Client: The target is an HTH LytTR-type domain-containing protein from Rudanella.

Target sequence: MLCSSPLQKPMLAGKDQSAYLRIPGYKNRLTVDQIVWVQGDGNYCRIHLVNGRQIMISQTLKVMEGILPQLTRIHKSSMVNPGHVQDIHTLPGHHTGSVRLTGGVELSVARRRLDGVMALFRQPQMA

Starting nanobody, numbered sequentially: EVQLVESGGGVVQPGGSLRLSCVASRIDYSLSLMAWYRQTPGNQRDWLATIISGDETYYADSVKGRFTVSRDNAKNTVYLQMNSLRPEDTALYYCRDGYLGYWGQGTLVTVSS

Predicted complex (target, then binder):
Amino acid sequence: MLCSSPLQKPMLAGKDQSAYLRIPGYKNRLTVDQIVWVQGDGNYCRIHLVNGRQIMISQTLKVMEGILPQLTRIHKSSMVNPGHVQDIHTLPGHHTGSVRLTGGVELSVARRRLDGVMALFRQPQMA
Amino acid sequence: EVQLVESGGGVVQPGGSLRLSCVASRIDYSLSLMAWYRQTPGNQRDWLATIISGDETYYADSVKGRFTVSRDNAKNTVYLQMNSLRPEDTALYYCRDGYLGYWGQGTLVTVSS
């Protein structure tokens, strides 16, 4: 007889911007727009919410990346909600960068991911 | 595909007010995470305000207290109420969808005496 827990994992439901995450043992719906970013910590993740609360999940960041396709991986230890990215800051010549998120959190972008992150948030140059 | 259309821009004197609108083209498209930006020639777009589901709002320091973002889901519309306008608020104003990252075409606001 297989144990049904603790291997339960969060599930995404709903469509588009109305999507929400169901978390085992957590009764409230968590709409994706409340999620600012997800922090990986080995075999656990910490979901950072817009109201400052955090939810611990017994899943790797890689697993959570598959569950939350709306979020963008920016670093080995973090993925962000693109809708919560306010600014992108870069250091010319160093190919390094960071993002500022709703609530003021600033996170590093991995060097190899910078071009892709820039493309998601790049504003067209005015002619 | 979703199209976002801004409107309500115009010419206004310093201290004046304008209300911008951003209308989504799809009736069944949720406007749960939306943001306003502005841009002057030669500069990057500056973030101004964000609204999420439950009508929680967040503002850049430069506009806090003067600008208010709101939403009417029945009309698929997000608004930016701009009060106490200053010459430095002159810019092309854009709304942005936080789900797919679509931008509108912008509406021009000019604040001059």
């Amino acid at each position: 007889m297989l144990c049904s827990s603790p291997l339960q994992k969060p599930m995404l439901a709903g469509k588009d911007q109305s999507a929400y995450l169901r978390i085992p043992g957590y009764k409230n719906r968590l709409t994706v727009d409340q999620i600012v970013w997800v922090q990986g910590d080995g075999n656990y993740c910490r979901i950072h919410l817009v109201n400052g609360r955090q939810i611990m999940i017994s899943q790797t960041l890689k697993v959570m990346e598959g569950i939350l396709p709306q979020l963008t991986r920016i670093h080995k230890s973090s993925m962000v909600n693109p809708g919560h990215v306010q600014d992108i800051h870069t250091l010319p010549g160093h190919h390094t960068g960071s993002v500022r998120l709703t609530g003021g959190v600033e996170l590093s972008v991995a060097r190899r991911r910078l071009d892709g992150v820039m493309a998601l948030f790049r504003q067209p140059q005015m002619a | 595909e979703v199209q976002l259309v801004e409107s309500g821009g115009g010419v206004v004197q310093p201290g004046g007010s304008l209300r911008l609108s951003c209308v989504a083209s799809r009736i069944d498209y949720s406007l749960s995470l939306m943001a306003w930006y502005r841009q002057t020639p030669g500069n990057q777009r500056d973030w101004l305000a964000t609204i999420i589901s439950g009508d929680e709002t967040y503002y850049a320091d430069s506009v806090k207290g003067r600008f208010t973002v709101s939403r009417d889901n029945a009309k698929n519309t997000v608004y930016l109420q701009m009060n106490s306008l200053r010459p430095e608020d002159t810019a092309l104003y854009y709304c942005r969808d936080g789900y797919l990252g679509y931008w509108g075409q912008g509406t021009l606001v000019t604040v001059s005496s």

Consultant: All structures and effects here come from a prediction model, and real binding may differ.

Client: What happens with S32Y, E56R and Y58N?

Consultant: In the binder's CDR1, S32 hydrogen-bonds to the backbone of target Q17. In CDR2, E56 grazes target V50, and Y58 rests against target V50 and T102. Predicted affinity falls sharply, and no reliable pose emerges. Tyrosine may be too bulky at 32, but the swaps cannot be judged separately.

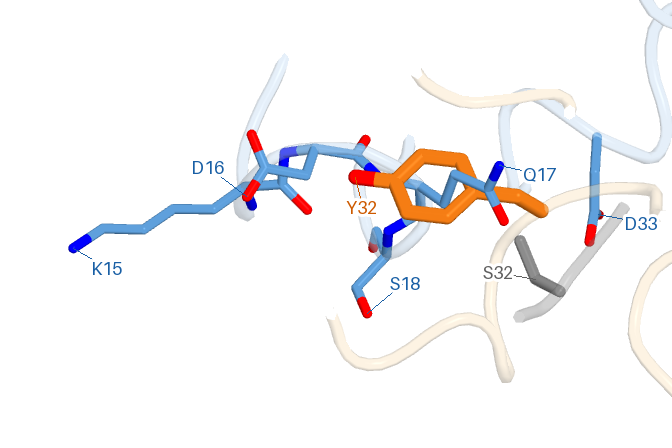
S32Y overlaid on the earlier pose near target D16, Q17 and D33, with the old side chain gray, the new one orange and target residues blue. These views use one predicted model apiece and draw its polar contacts as dashes; the text goes by what most predictions agree on, which may be fewer bonds.

Client: And G98R with Y99F, in CDR3?

Consultant: Binder G98 makes a backbone-to-backbone hydrogen bond with target G83. Y99 hydrogen-bonds to target D16 and lies against D16, Q17 and Q70. Predicted affinity falls a long way, leaving no trustworthy pose. Arginine may crowd the close backbone approach, and phenylalanine lacks tyrosine's hydroxyl.

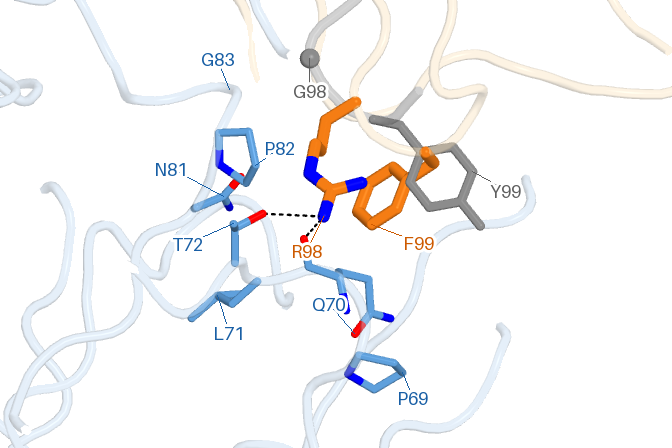
G98R and Y99F near target Q70, N81 and G83.

Client: What about G98T and Y99L?

Consultant: These alter the same binder residues, facing target G83 and the D16 region. Again predicted affinity falls steeply, without a credible pose. The loop may need glycine's compactness, tyrosine's ring, or both.

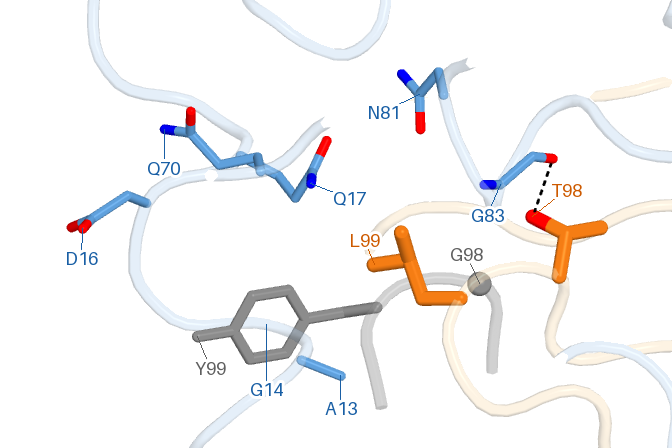
G98T and Y99L near target D16, Q17, Q70 and G83.

Client: How do L33Q and D97E fare?

Consultant: Binder L33, in CDR1, nestles against target D33, G83 and H84, while D97 in CDR3 has no consistent target contact. The fall in predicted affinity is large, and the binder's placement becomes uncertain. Glutamine puts a polar group where a hydrophobic one fitted, though D97E could also disturb its loop.

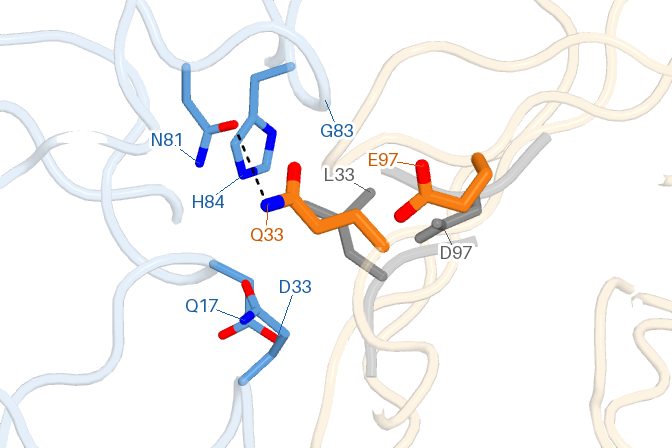
L33Q and D97E near target D33, G83 and H84.

Client: And S53Q with Y99G?

Consultant: Binder S53, in CDR2, hydrogen-bonds to target D33 through both backbone and side chain, and Y99 meets target D16, Q17 and Q70. Predicted affinity falls far below the incumbent's, with no dependable pose. Glycine removes the ring entirely, which seems costly, but S53Q may contribute.

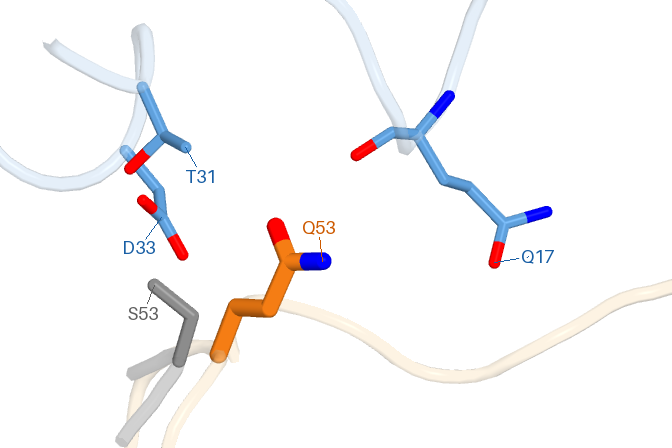
S53Q near target Q17, T31 and D33.

Client: What does E56I do alongside Y58N?

Consultant: Binder E56 only brushes target V50, and Y58 covers V50 and T102. Predicted affinity rises, making this the incumbent. Binder N58 still touches target T102, while I56 has no lasting contact. Binder S30 gains a backbone hydrogen bond to target Q17, and W103 leaves target Q123. These contacts do not clearly explain the gain, but Y58N alone probably did not sink the first design.

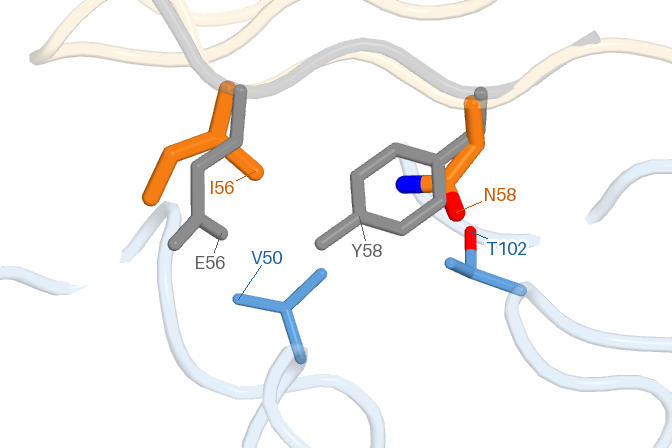
E56I and Y58N beside target V50 and T102.

Client: How about S32Y with L33H?

Consultant: In the incumbent, S32 touches target Q17 and hydrogen-bonds to target D33. Binder L33 bonds to Q17 through its backbone and sits against target D33, G83 and H84. Predicted affinity falls heavily, and no convincing pose remains. Added bulk at 32 or polarity at 33 could be responsible.

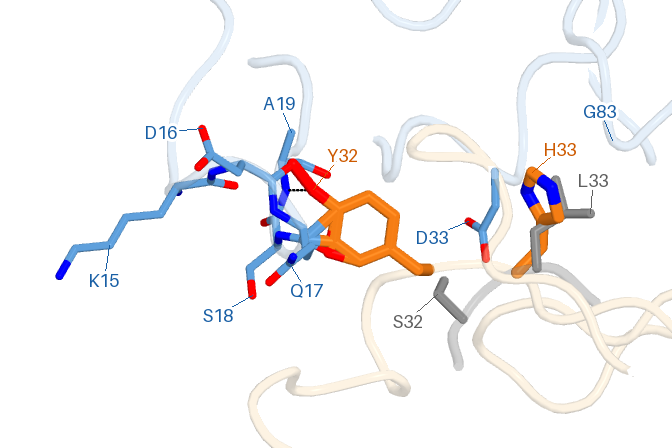
S32Y and L33H near target Q17, D33 and G83.

Client: And N58F with Y99E?

Consultant: Binder N58 touches target T102, and Y99 leans on target D16, Q17 and Q70. The result is a steep fall in predicted affinity. The binder docks differently, with F58 against target L21, I67 and L68, and E99 making no stable contact. Glutamate may be repelled by target D16, while phenylalanine may favor the other, hydrophobic patch.

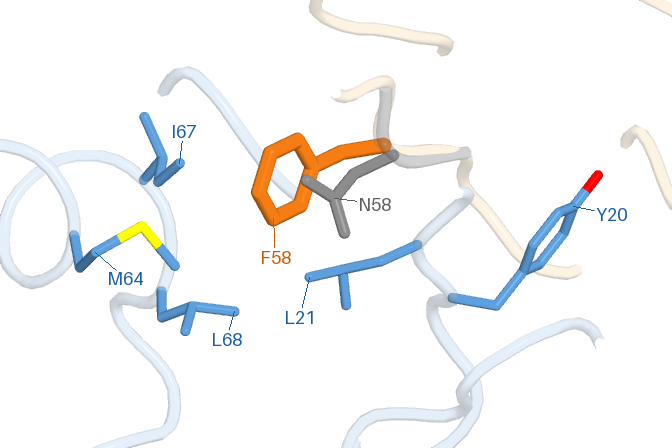
N58F near target L21, I67 and L68, with the earlier binder overlaid on this design's pose.

Client: What comes of S30N, S53R and G101L?

Consultant: The backbone of binder S30 hydrogen-bonds to target Q17, S53 bonds to target D33, and G101 in CDR3 has no regular contact. Predicted affinity rises, and all three carry forward. Binder N30 keeps its bond and also presses against Q17. R53 touches target T31 and forms a salt bridge with D33, while L101 reaches target P82 and L120. Binder Y99 also regains its bond to target D16. Charge pairing and new hydrophobic contact are both plausible contributors.

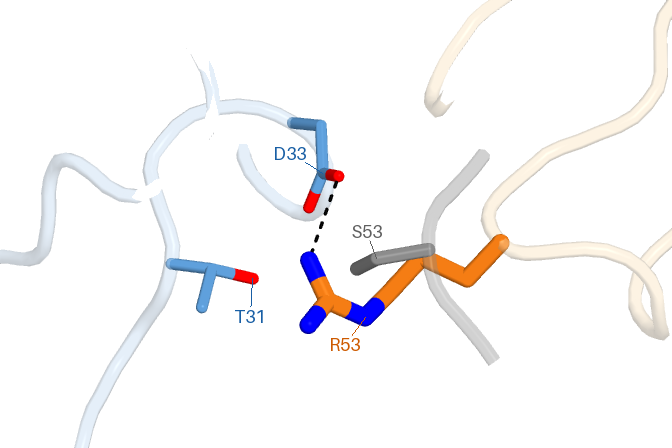
S53R beside target T31 and D33.

Client: Next, N30T and S32K?

Consultant: Binder N30 lies against target Q17 and bonds to it through the backbone, while S32 hydrogen-bonds to target D33. Here predicted affinity falls sharply. T30 retains only the backbone bond. K32 contacts target Q17 and hydrogen-bonds to target S18 instead of D33. Despite its complementary charge, lysine may be too long to take serine's place.

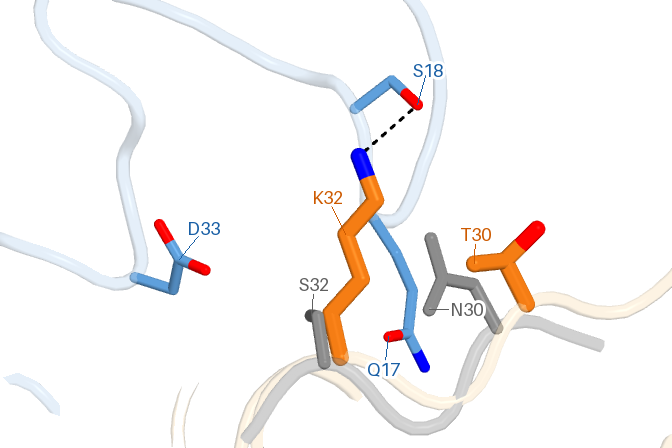
N30T and S32K near target Q17, S18 and D33.

Client: What about L33S, I52R and R96W?

Consultant: Binder L33 meets target D33, G83 and H84, and I52 in CDR2 meets target V50 and H84. R96 in CDR3 hydrogen-bonds to the backbone of target L120 and rests on F121. Predicted affinity falls greatly, and the model cannot settle on a pose. Losing hydrophobic side chains at 33 and 52, or arginine's reach at 96, could explain it.

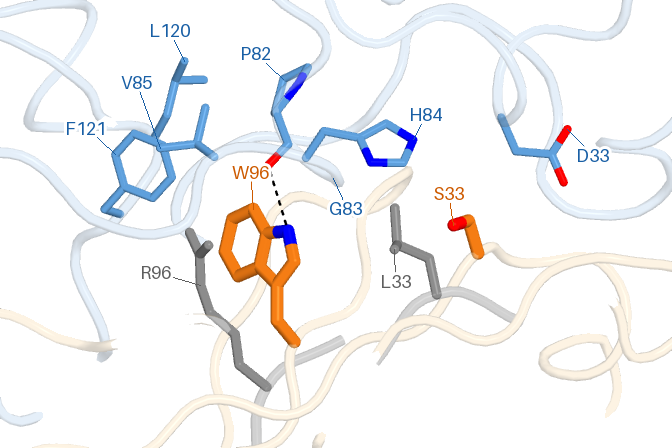
L33S and R96W near target D33, H84, L120 and F121.

Client: And S32N with Y99H?

Consultant: Binder S32 bonds to target D33, while Y99 bonds to target D16 and touches D16 and Q17. Predicted affinity falls. N32 merely skims target D33, and H99 contacts Q17 and D33 but not D16. Both hydrogen bonds disappear, suggesting that polarity needs the right geometry too.

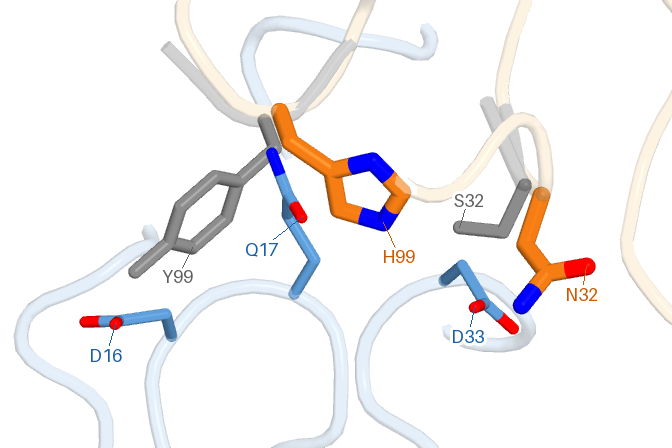
S32N and Y99H near target D16, Q17 and D33.

Client: How does L33F go with R53S?

Consultant: Binder L33 sits against target D33, G83 and H84, and R53 touches target T31 and salt-bridges to D33. With this pair predicted affinity rises, giving a new incumbent. F33 keeps leucine's contacts and adds target N81, while S53 restores its hydrogen bonds to target D33. Binder Y99 trades its bond to target D16 for one to the D33 backbone, and touches target V32. The larger ring may fill its site better, and the salt bridge appears dispensable.

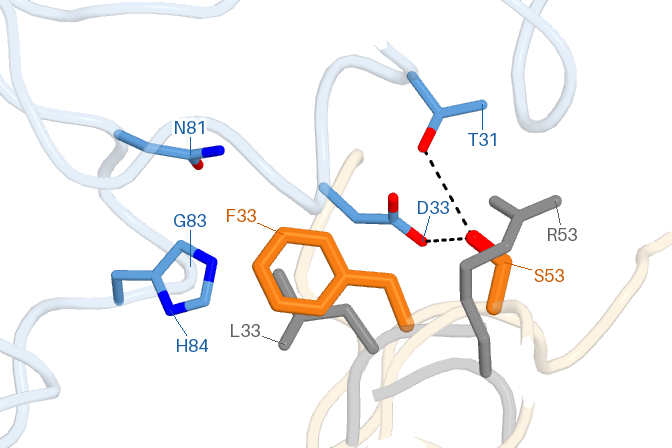
L33F and R53S near target T31, D33, N81, G83 and H84.

Client: What happens with Y29L and Y99N?

Consultant: Binder Y29, in CDR1, rests on target Q17. Y99 spans target Q17, V32 and D33, bonding to the D33 backbone. This design's predicted affinity falls. L29 loses steady contact, and N99 keeps only Q17. Binder R96 gains a bond to the backbone of target P82, and L101 picks up target L120, but these apparently cannot make up for the missing rings.

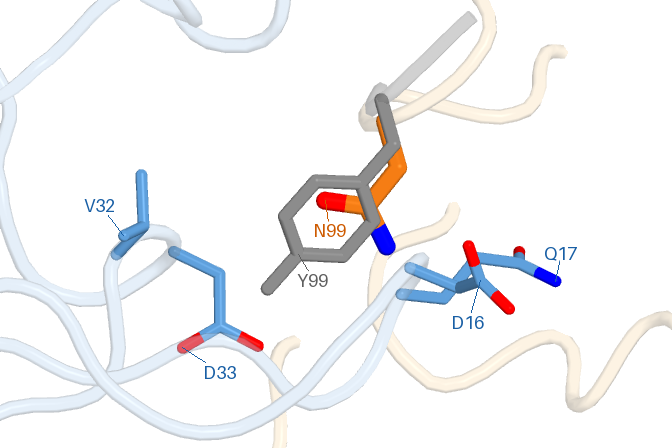
Y99N near target D16, Q17, V32 and D33.

Client: And F33Q with I56V?

Consultant: Binder F33 lies across target D33, N81, G83 and H84, while I56 hardly reaches target V50. Predicted affinity falls below the incumbent's. V56 now sits against V50, but Q33 touches only target D33. Binder Y99 shifts back to target D16, and Y37 leaves target F121. Losing the ring at 33 is the likelier cause.

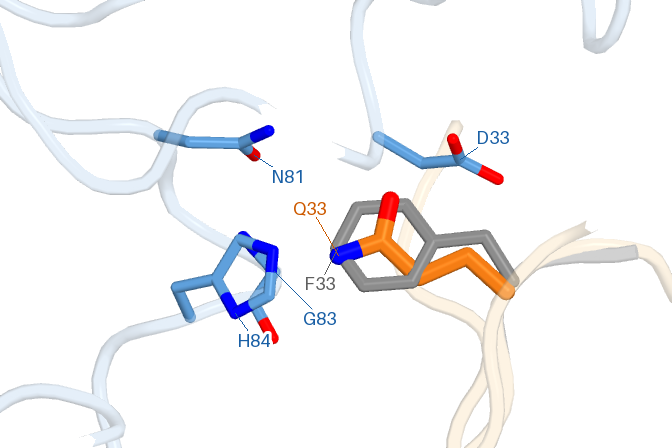
F33Q near target D33, N81, G83 and H84.

Client: What about F33K and R96W?

Consultant: Binder F33 covers that same patch, and R96 bonds to the backbone of target L120 while touching F121. Predicted affinity falls drastically, with no reliable pose. Lysine might suit target D33 in charge, but it offers no broad hydrophobic face, and tryptophan may be unable to reproduce arginine's bond.

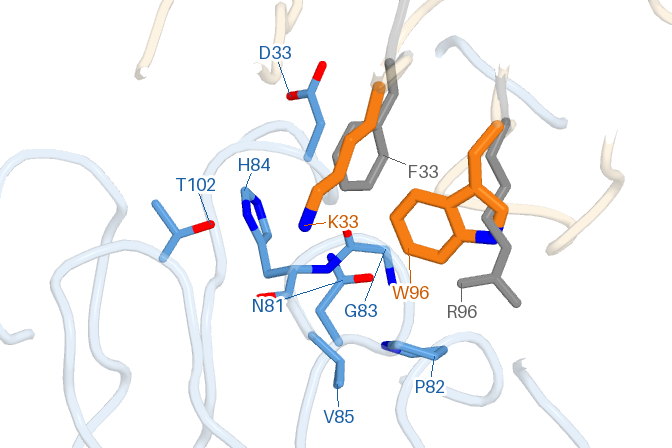
F33K and R96W overlaid on the earlier pose near target D33, N81, G83 and H84.

Client: Which design comes out best overall?

Consultant: The one from L33F and R53S. Relative to the start it carries S30N, L33F, E56I, Y58N and G101L. Its predicted affinity is far higher, and its interface is modelled with confidence.

Final sequence: EVQLVESGGGVVQPGGSLRLSCVASRIDYNLSFMAWYRQTPGNQRDWLATIISGDITNYADSVKGRFTVSRDNAKNTVYLQMNSLRPEDTALYYCRDGYLLYWGQGTLVTVSS

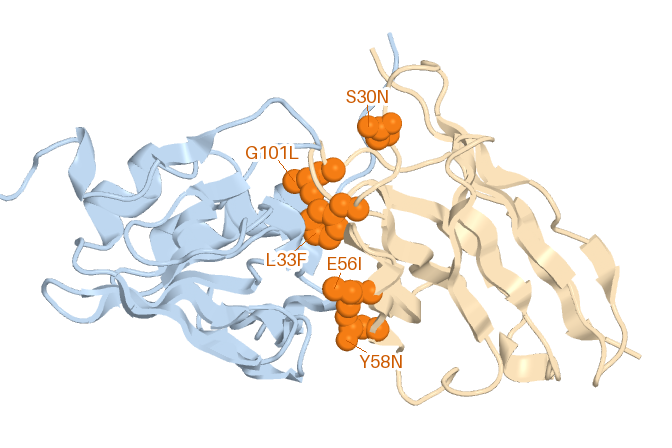
The final complex, with the target pale blue, the binder pale orange and side chains that differ from the start as orange spheres.

Client: So what does this target want from a binder?

Consultant: The predictions favor a hydrophobic residue at binder 33, with phenylalanine in the best design, against target D33, N81, G83 and H84. They favor tyrosine at 99 near target Q17 and D33, small serine at 32, glycine at 98, and arginine at 96 reaching the backbone of target L120. At 53, serine or arginine can engage target D33.

Around these, binder Y29 and N30 meet target Q17, I52 meets V50, N58 meets T102 and L101 meets P82. Framework residues Y37, Q44, W47 and W103 extend the interface to target V85, Q86, I88, F121 and P124.

The predictions disfavor polar or charged residues at binder 33, larger ones at 32 or 98, tryptophan at 96, and every replacement tried for Y99. Since swaps always came in groups, these preferences are inferred from recurring patterns.